# Interface edits in a nanobody against a Pleosporales peptidase A2 domain-containing protein

## The starting design

The starting design was a 112-residue nanobody (VHH) that could not be placed reliably on its target, a peptidase A2 domain-containing protein from Pleosporales. All structures and effects on binding described here were computed, not measured.

Target sequence, possibly a single domain of the protein: MDTLPSPFSIEVNGKPIAKIGDGESTKTQAKVDSGSDAAVFELKNGRLGCGGWMLGRNLTEDRSMLPKKVLWFKMAEEQERTIQPVTAEKDGDSYVLMFGGKRLIEEDGDVLASLFDDELPIVIVKMK

Starting design: EVQLVESGGGLVQAGGSLRLSCVASGITVRTARLAWYRQPPGNERDWVATIFKRYIDYADSVKGRFTVSRDNAKNTLYLQMNSLEPEDTATYYCWDSEFDIWGQGTLVTVSS

Here is the predicted structure of the unmutated complex.
């Protein structure tokens, strides 16, 4: 599904995806950080939005099998077609998010998407 | 502003070795996601290798012959090419996927 009914936050291994700062540039690496305000997202038509920003993978990525960056895109500066869609699948009373069809991981506070299904962290979608 | 500048291309005989450099400015090579691509004459760009954090991945056609490394003090990415074959003849580019920035390329010609 490409739309969720209400706003939500996202945790990766118990750490929330942090709200993007007002002064950050487009294509900023998304972070998890327990010491910062959690981003509150809406998913509509495959677009994962938070305020004037979208979260996702760049459409243009290298061909490697390495983890892919999950970036903040400033909507005033970016075209939505250059950002890969985000989808959700229901998993009991919660959801599994897919970034260009791939699951989230975290490394050194960076939010990434893994091209492999092994050793995935616990990702929690907290509906508001 | 992000800029990438390749160098080190040239003419080399088959079986030889060559090291390419990609000097970066406006990004930090230690943490950047950078790739080598190559464009054989009359063909499209083909992926060669990517480095990101501690991870490195290679195209099957170059595994065991090519090695990516970096010098963080010089903010430079390297491609060491060993056991070169005529099929490795191409213009080699470095690329930053985050900013979608390419260097100008450096030509490698491998003669028989």
């Amino acid at each position: 599904m490409d739309t969720l009914p209400s706003p939500f936050s996202i945790e990766v291994n118990g750490k929330p995806i942090a709200k993007i700062g007002d002064g950050e540039s487009t294509k900023t690496q998304a972070k998890v950080d327990s010491g910062s305000d959690a981003a509150v997202f809406e998913l509509k038509n495959g677009r994962l939005g938070c305020g004037g920003w979208m979260l996702g993978r760049n459409l243009t990525e290298d061909r490697s099998m390495l983890p892919k960056k999950v970036l903040w895109f400033k909507m005033a500066e970016e075209q939505e077609r250059t950002i890969q869609p985000v989808t959700a699948e229901k998993d009991g009373d919660s959801y599994v998010l897919m970034f260009g069809g791939k699951r989230l991981i975290e490394e050194d506070g960076d939010v990434l998407a893994s091209l492999f299904d092994d050793e995935l962290p616990i990702v929690i979608v907290k509906m508001k | 502003e992000v800029q990438l500048v390749e160098s080190g291309g040239g003419l080399v005989q088959a079986g030889g070795s060559l090291r390419l450099s990609c000097v970066a400015s406006g990004i930090t090579v230690r943490t950047a996601r950078l790739a080598w691509y190559r464009q054989p004459p009359g063909n499209e760009r083909d992926w060669v290798a990517t480095i990101f954090k501690r991870y490195i991945d290679y195209a099957d056609s170059v595994k065991g012959r090519f090695t990516v490394s970096r010098d963080n003090a010089k903010n430079t990415l390297y491609l060491q090419m060993n056991s070169l074959e005529p099929e490795d003849t191409a213009t080699y580019y470095c690329w930053d996927s985050e900013f979608d920035i390419w260097g100008q390329g450096t030509l490698v010609t491998v003669s028989s």

Residues were numbered sequentially along each chain, not by an antibody scheme. Each trial edited the binding loops (CDRs) of the best design so far, called the template, and was compared with it.

## Positions across the CDRs

In trial 1, I56->V in CDR2 made no appreciable difference to predicted complex formation. The edit shortened a branched hydrophobic side chain by one carbon. Neither version had a reliable placement, and the starting design remained the template.

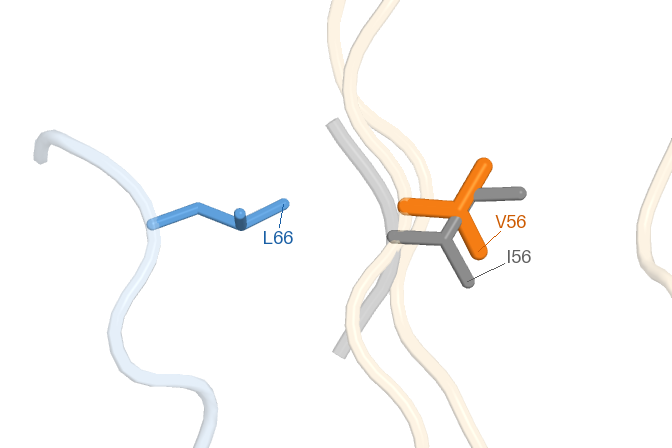
I56->V near target L66, with the old side chain gray, the new one orange and target residues blue. Each close-up shows one of several predicted models, with close polar atoms joined by dashes; the text follows the consensus of the predictions, so the two can differ.

In trial 2, the D57->M + E98->R variant underperformed the template in predicted binding. Acidic residues in CDR2 and CDR3 became hydrophobic and basic, respectively. With the pose still uncertain, no contacts could explain the loss.

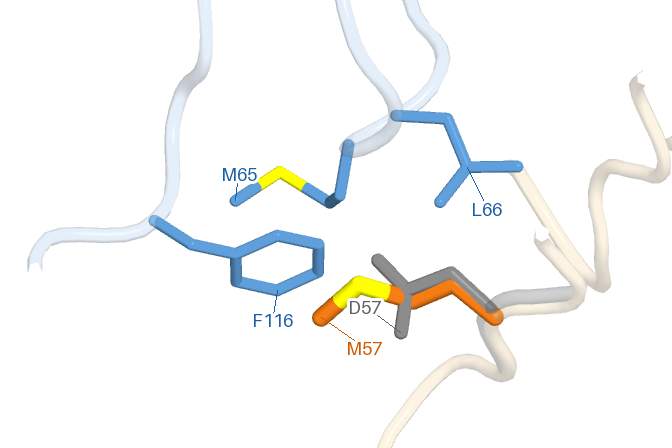
D57->M near target M65, L66 and F116, with the old binder laid onto the new pose.

After T50->D + Y55->N in trial 3, modelled binding deteriorated. CDR2 acquired a negative charge and lost an aromatic ring. Either change could have been responsible, and the binder again found no settled position.

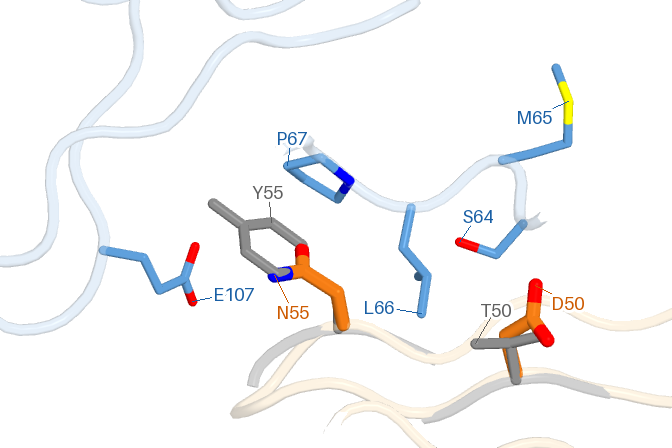
T50->D + Y55->N near target S64 to P67 and E107, with the old binder laid onto the new pose.

The R54->K variant of trial 4 was judged about equivalent to the template in computed binding. This CDR2 edit preserved the positive charge, left the placement unresolved and was not kept.

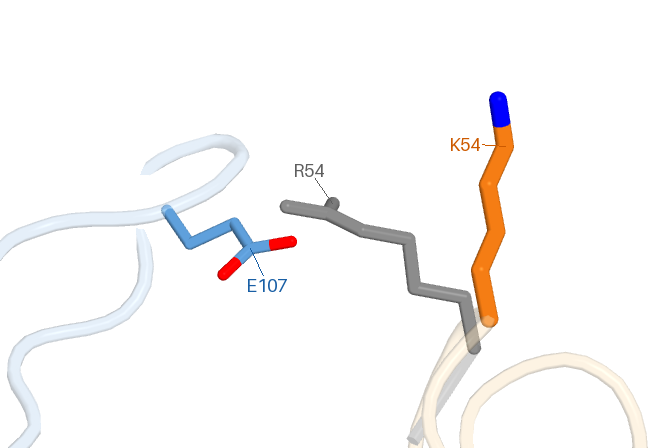
R54->K beside target E107.

Carrying D57->F + D100->K in trial 5, the binder was impaired in predicted binding. An aromatic ring replaced an acid in CDR2, and a charge was reversed in CDR3. There was no dependable interface from which to interpret either edit.

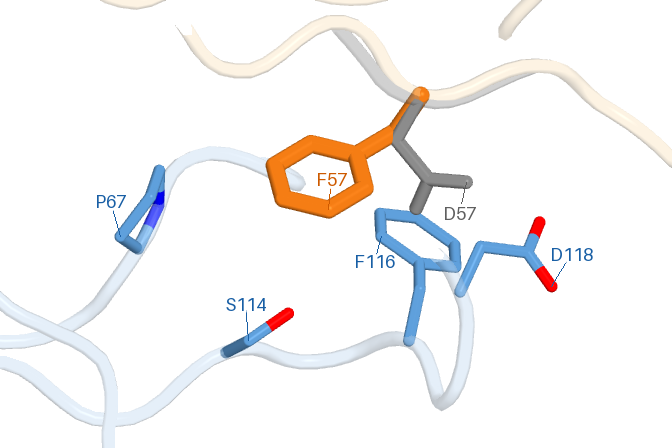
D57->F near target P67, S114, F116 and D118, with the old binder laid onto the new pose.

In trial 6, the predicted consequence of R33->K + R54->Q for complex formation was a loss. CDR1 and CDR2 each gave up an arginine, with only position 33 staying positive. The pose remained uncertain, as did the cause.

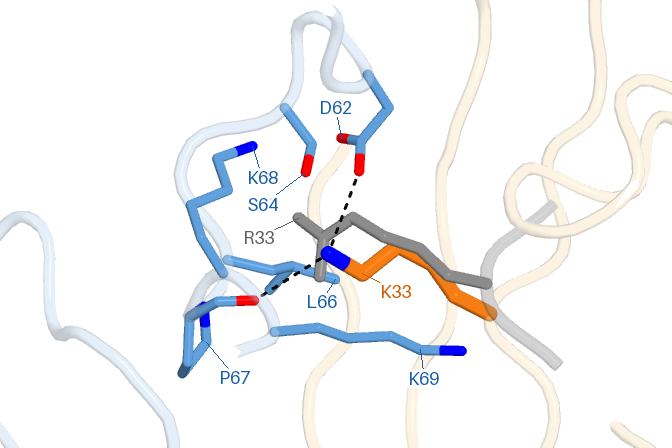
R33->K near target D62, S64 and L66 to K69.

In trial 7, the E98->Q variant far outperformed the template in predicted binding. The binder now took a defined pose, in which Q98 of CDR3 hydrogen-bonded to target K69 and the backbone of target K27, and rested against target L71. Glutamine is about the size of glutamate but is neutral and can donate as well as accept hydrogen bonds, which probably suited this partly hydrophobic site. The variant became the template.

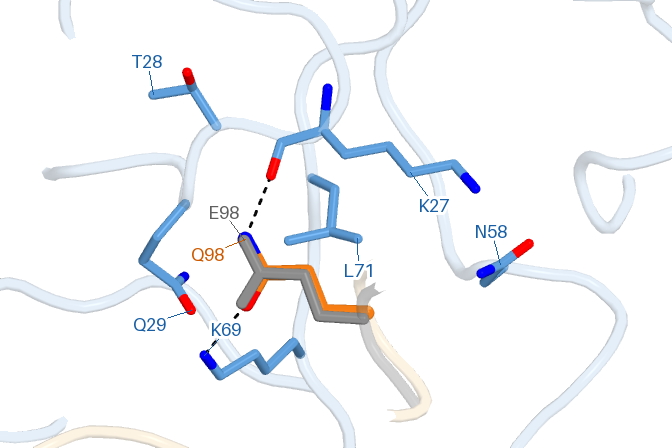
E98->Q among target K27, N58, K69 and L71.

## CDR2, the target loop and the acidic patch

After T50->H in trial 8, modelled binding deteriorated sharply. Binder T50 had hydrogen-bonded to target D62 and fitted against D62, S64 and L66 in the same target loop. With histidine the defined pose disappeared, plausibly because the ring was too large for a site suited to a small, neutral side chain.

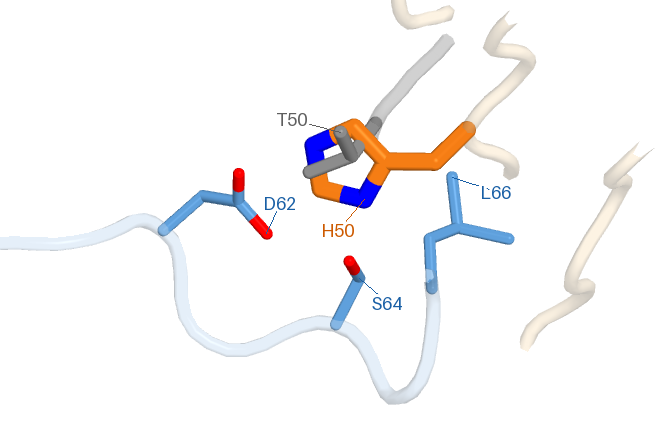
T50->H beside target D62, S64 and L66.

The K53->G variant of trial 9 was judged far worse than the template in computed binding. Binder K53 had lain against target E107 and D110 and formed salt bridges with target D108 and D110. Glycine kept no consistent contact, suggesting that this acidic patch favored a long, positive side chain. Added loop flexibility may also have contributed.

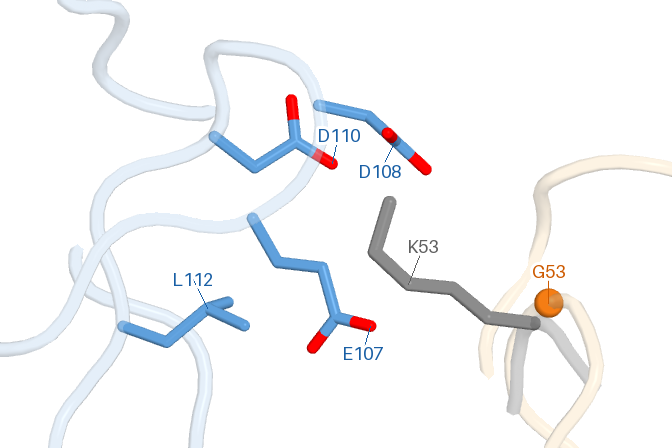
K53->G near target E107, D108, D110 and L112.

Carrying D57->P in trial 10, the binder was severely impaired in predicted binding. Binder D57 had sat against target S64 and L66 and hydrogen-bonded to the backbone of target M65. Proline has no polar side chain and constrains its own backbone, either of which could explain why the variant lost its reliable placement.

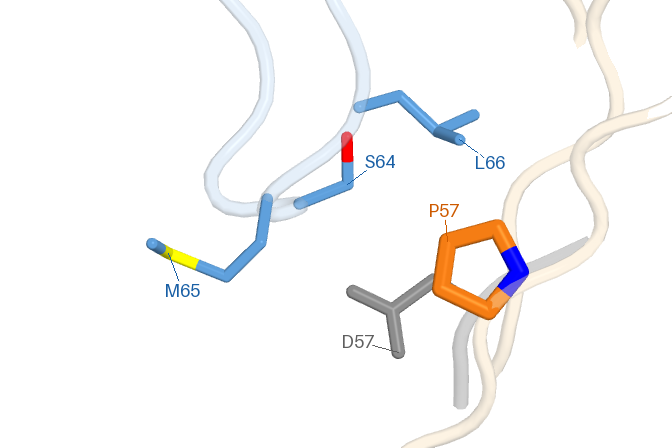
D57->P beside target S64, M65 and L66.

In trial 11, R54->M + D57->F brought a large loss in predicted complex formation. The hydrophobic replacements could reproduce neither the salt bridge from binder R54 to target E107 nor the bond from binder D57 to the target M65 backbone, and the pose became uncertain. The two effects were not separated, although every variant that replaced D57 had fared worse than its template.

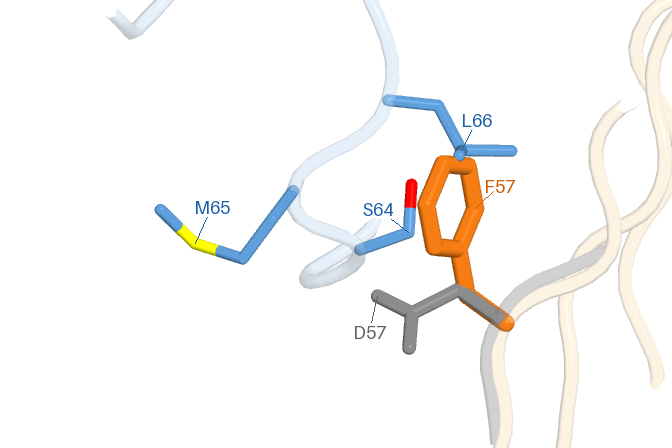
D57->F near target S64, M65 and L66, with the variant laid onto the template's pose.

## CDR3 and CDR1

In trial 12, the F99->N variant underperformed the template in predicted binding. F99 in CDR3 had only grazed target T26 and K27, and asparagine made no lasting contact. Even light contact from a large ring therefore appeared to be useful.

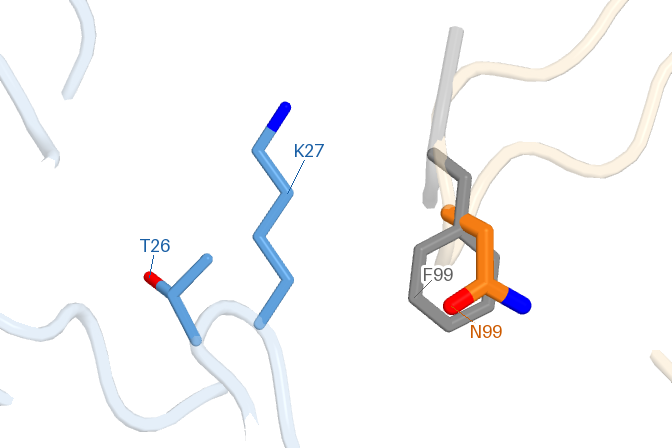
F99->N near target T26 and K27.

After S97->N in trial 13, modelled binding deteriorated. S97 in CDR3 had brushed target N58, T60 and D62. Asparagine also came near target E61 and K69, but all its contacts were marginal, and they did not explain the loss.

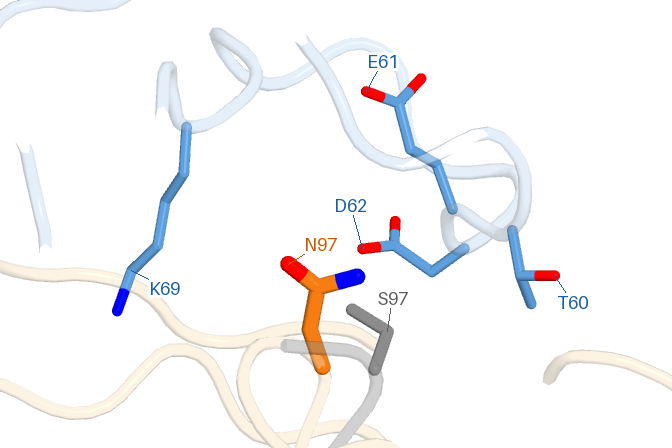
S97->N near target T60, E61, D62 and K69.

The R33->H + S97->Q variant of trial 14 was judged far better than the template in computed binding. In CDR1, H33 kept the hydrogen bond that R33 had made to the target P67 backbone. It gave up a salt bridge with target D62 and a hydrogen bond to target S64, but also removed a positive charge from beside target K68. Where S97 had made only glancing contact, Q97 hydrogen-bonded to target D62, lay against target E61 and bonded through its backbone to target N58. Binder W47 and Y55 also gained packing against target D62 and P67, respectively.

Glutamine may have supplied reach that serine and asparagine lacked, while histidine may have relieved repulsion, but neither edit was tested alone. Both were carried forward in the template.

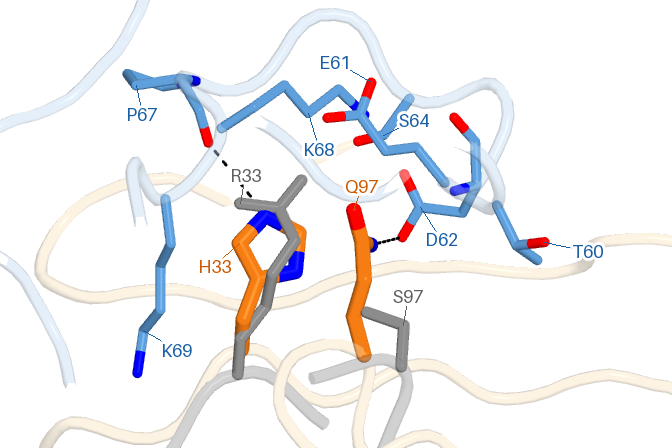
R33->H + S97->Q among target E61, D62, S64, P67 and K68.

## Aromatic positions and the interface rim

Carrying F52->W in trial 15, the binder was greatly impaired in predicted binding. F52 in CDR2 had nestled against target P67, K69 and L112, whereas the tryptophan variant could not be placed reliably. The site apparently accommodated a phenyl ring but not the larger indole.

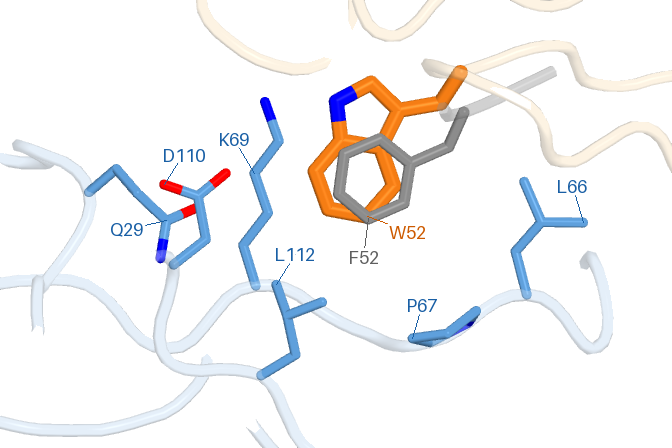
F52->W among target P67, K69 and L112.

In trial 16, the predicted consequence of A32->M + I56->F was a large loss of binding. Before and after the edits, position 32 in CDR1 only skimmed target K69, and position 56 only skimmed target L66. Elsewhere, hydrogen bonds appeared from the binder T31 backbone to target K69 and from binder H33 to target D62. However, D62 lost its packing with binder Y37 and W47 and its bond to binder Q97. Added bulk at either position may thus have disturbed the fit indirectly.

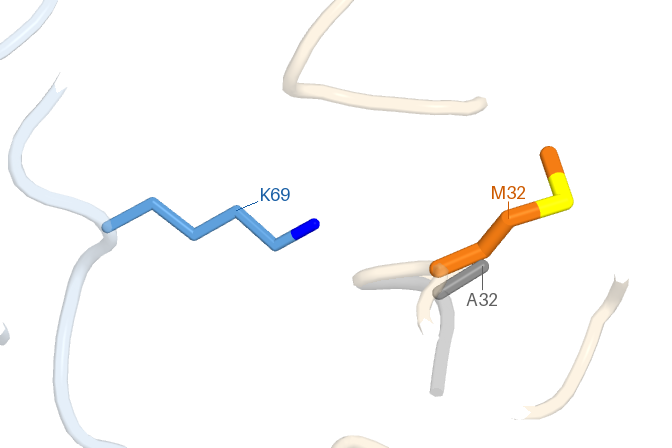
A32->M near target K69.

In trial 17, the I56->T + F99->W variant outperformed the template in predicted binding. In the template, F99 lay against target K27, and the larger W99 extended this contact to target S25. T56, like isoleucine, made only faint contact with target L66. The backbones of binder T31 and Q98 gained hydrogen bonds to target K69 and K27, respectively. Binder K53 gained packing against target L112, while Q98 lost its packing against target K69. The broader ring offered a plausible explanation, consistent with the loss after F99->N, but its effect was not isolated. Both edits were kept.

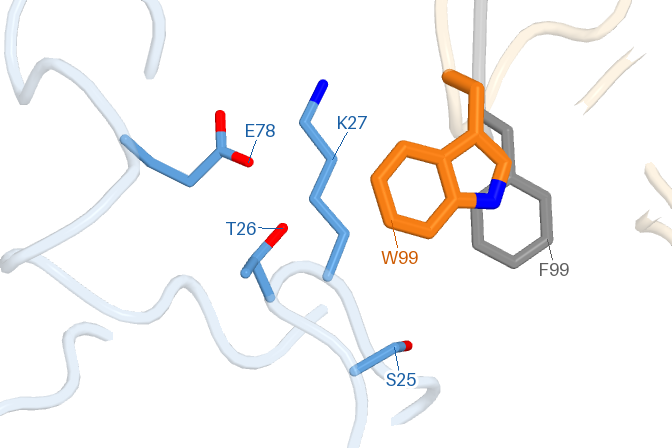
F99->W near target S25, T26, K27 and E78.

## The whole interface

The best design came from trial 17 and carried R33->H + I56->T + S97->Q + E98->Q + F99->W. Its predicted binding was far better than that of the starting design, and its interface was modelled with confidence.

Final design: EVQLVESGGGLVQAGGSLRLSCVASGITVRTAHLAWYRQPPGNERDWVATIFKRYTDYADSVKGRFTVSRDNAKNTLYLQMNSLEPEDTATYYCWDQQWDIWGQGTLVTVSS

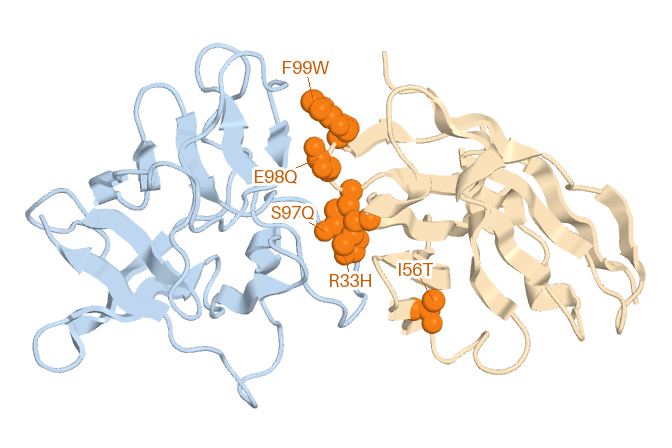
The final complex, with the target pale blue, the binder pale orange and side chains that differ from the start as orange spheres.

The predictions favored a binder that surrounded the target loop from N58 to K69, especially D62. That acid received hydrogen bonds from binder T50 and Q97 and lay against binder W95 and the framework residues Y37 and W47. Further along the loop, binder D57 and H33 bonded to the target backbone, while F52 and Y55 supplied aromatic packing. The target's acidic patch at E107 and D110 was matched by positive side chains at binder positions 53 and 54.

In CDR3, the clearest preference was for neutral glutamine over glutamate at position 98. Glutamine at 97 was favored together with histidine at 33, and tryptophan at 99 together with threonine at 56. The predictions disfavored greater bulk at binder positions 50 and 52, joint enlargement of 32 and 56, removal of the K53 side chain, the tested replacements of D57, and asparagine at 97 or 99.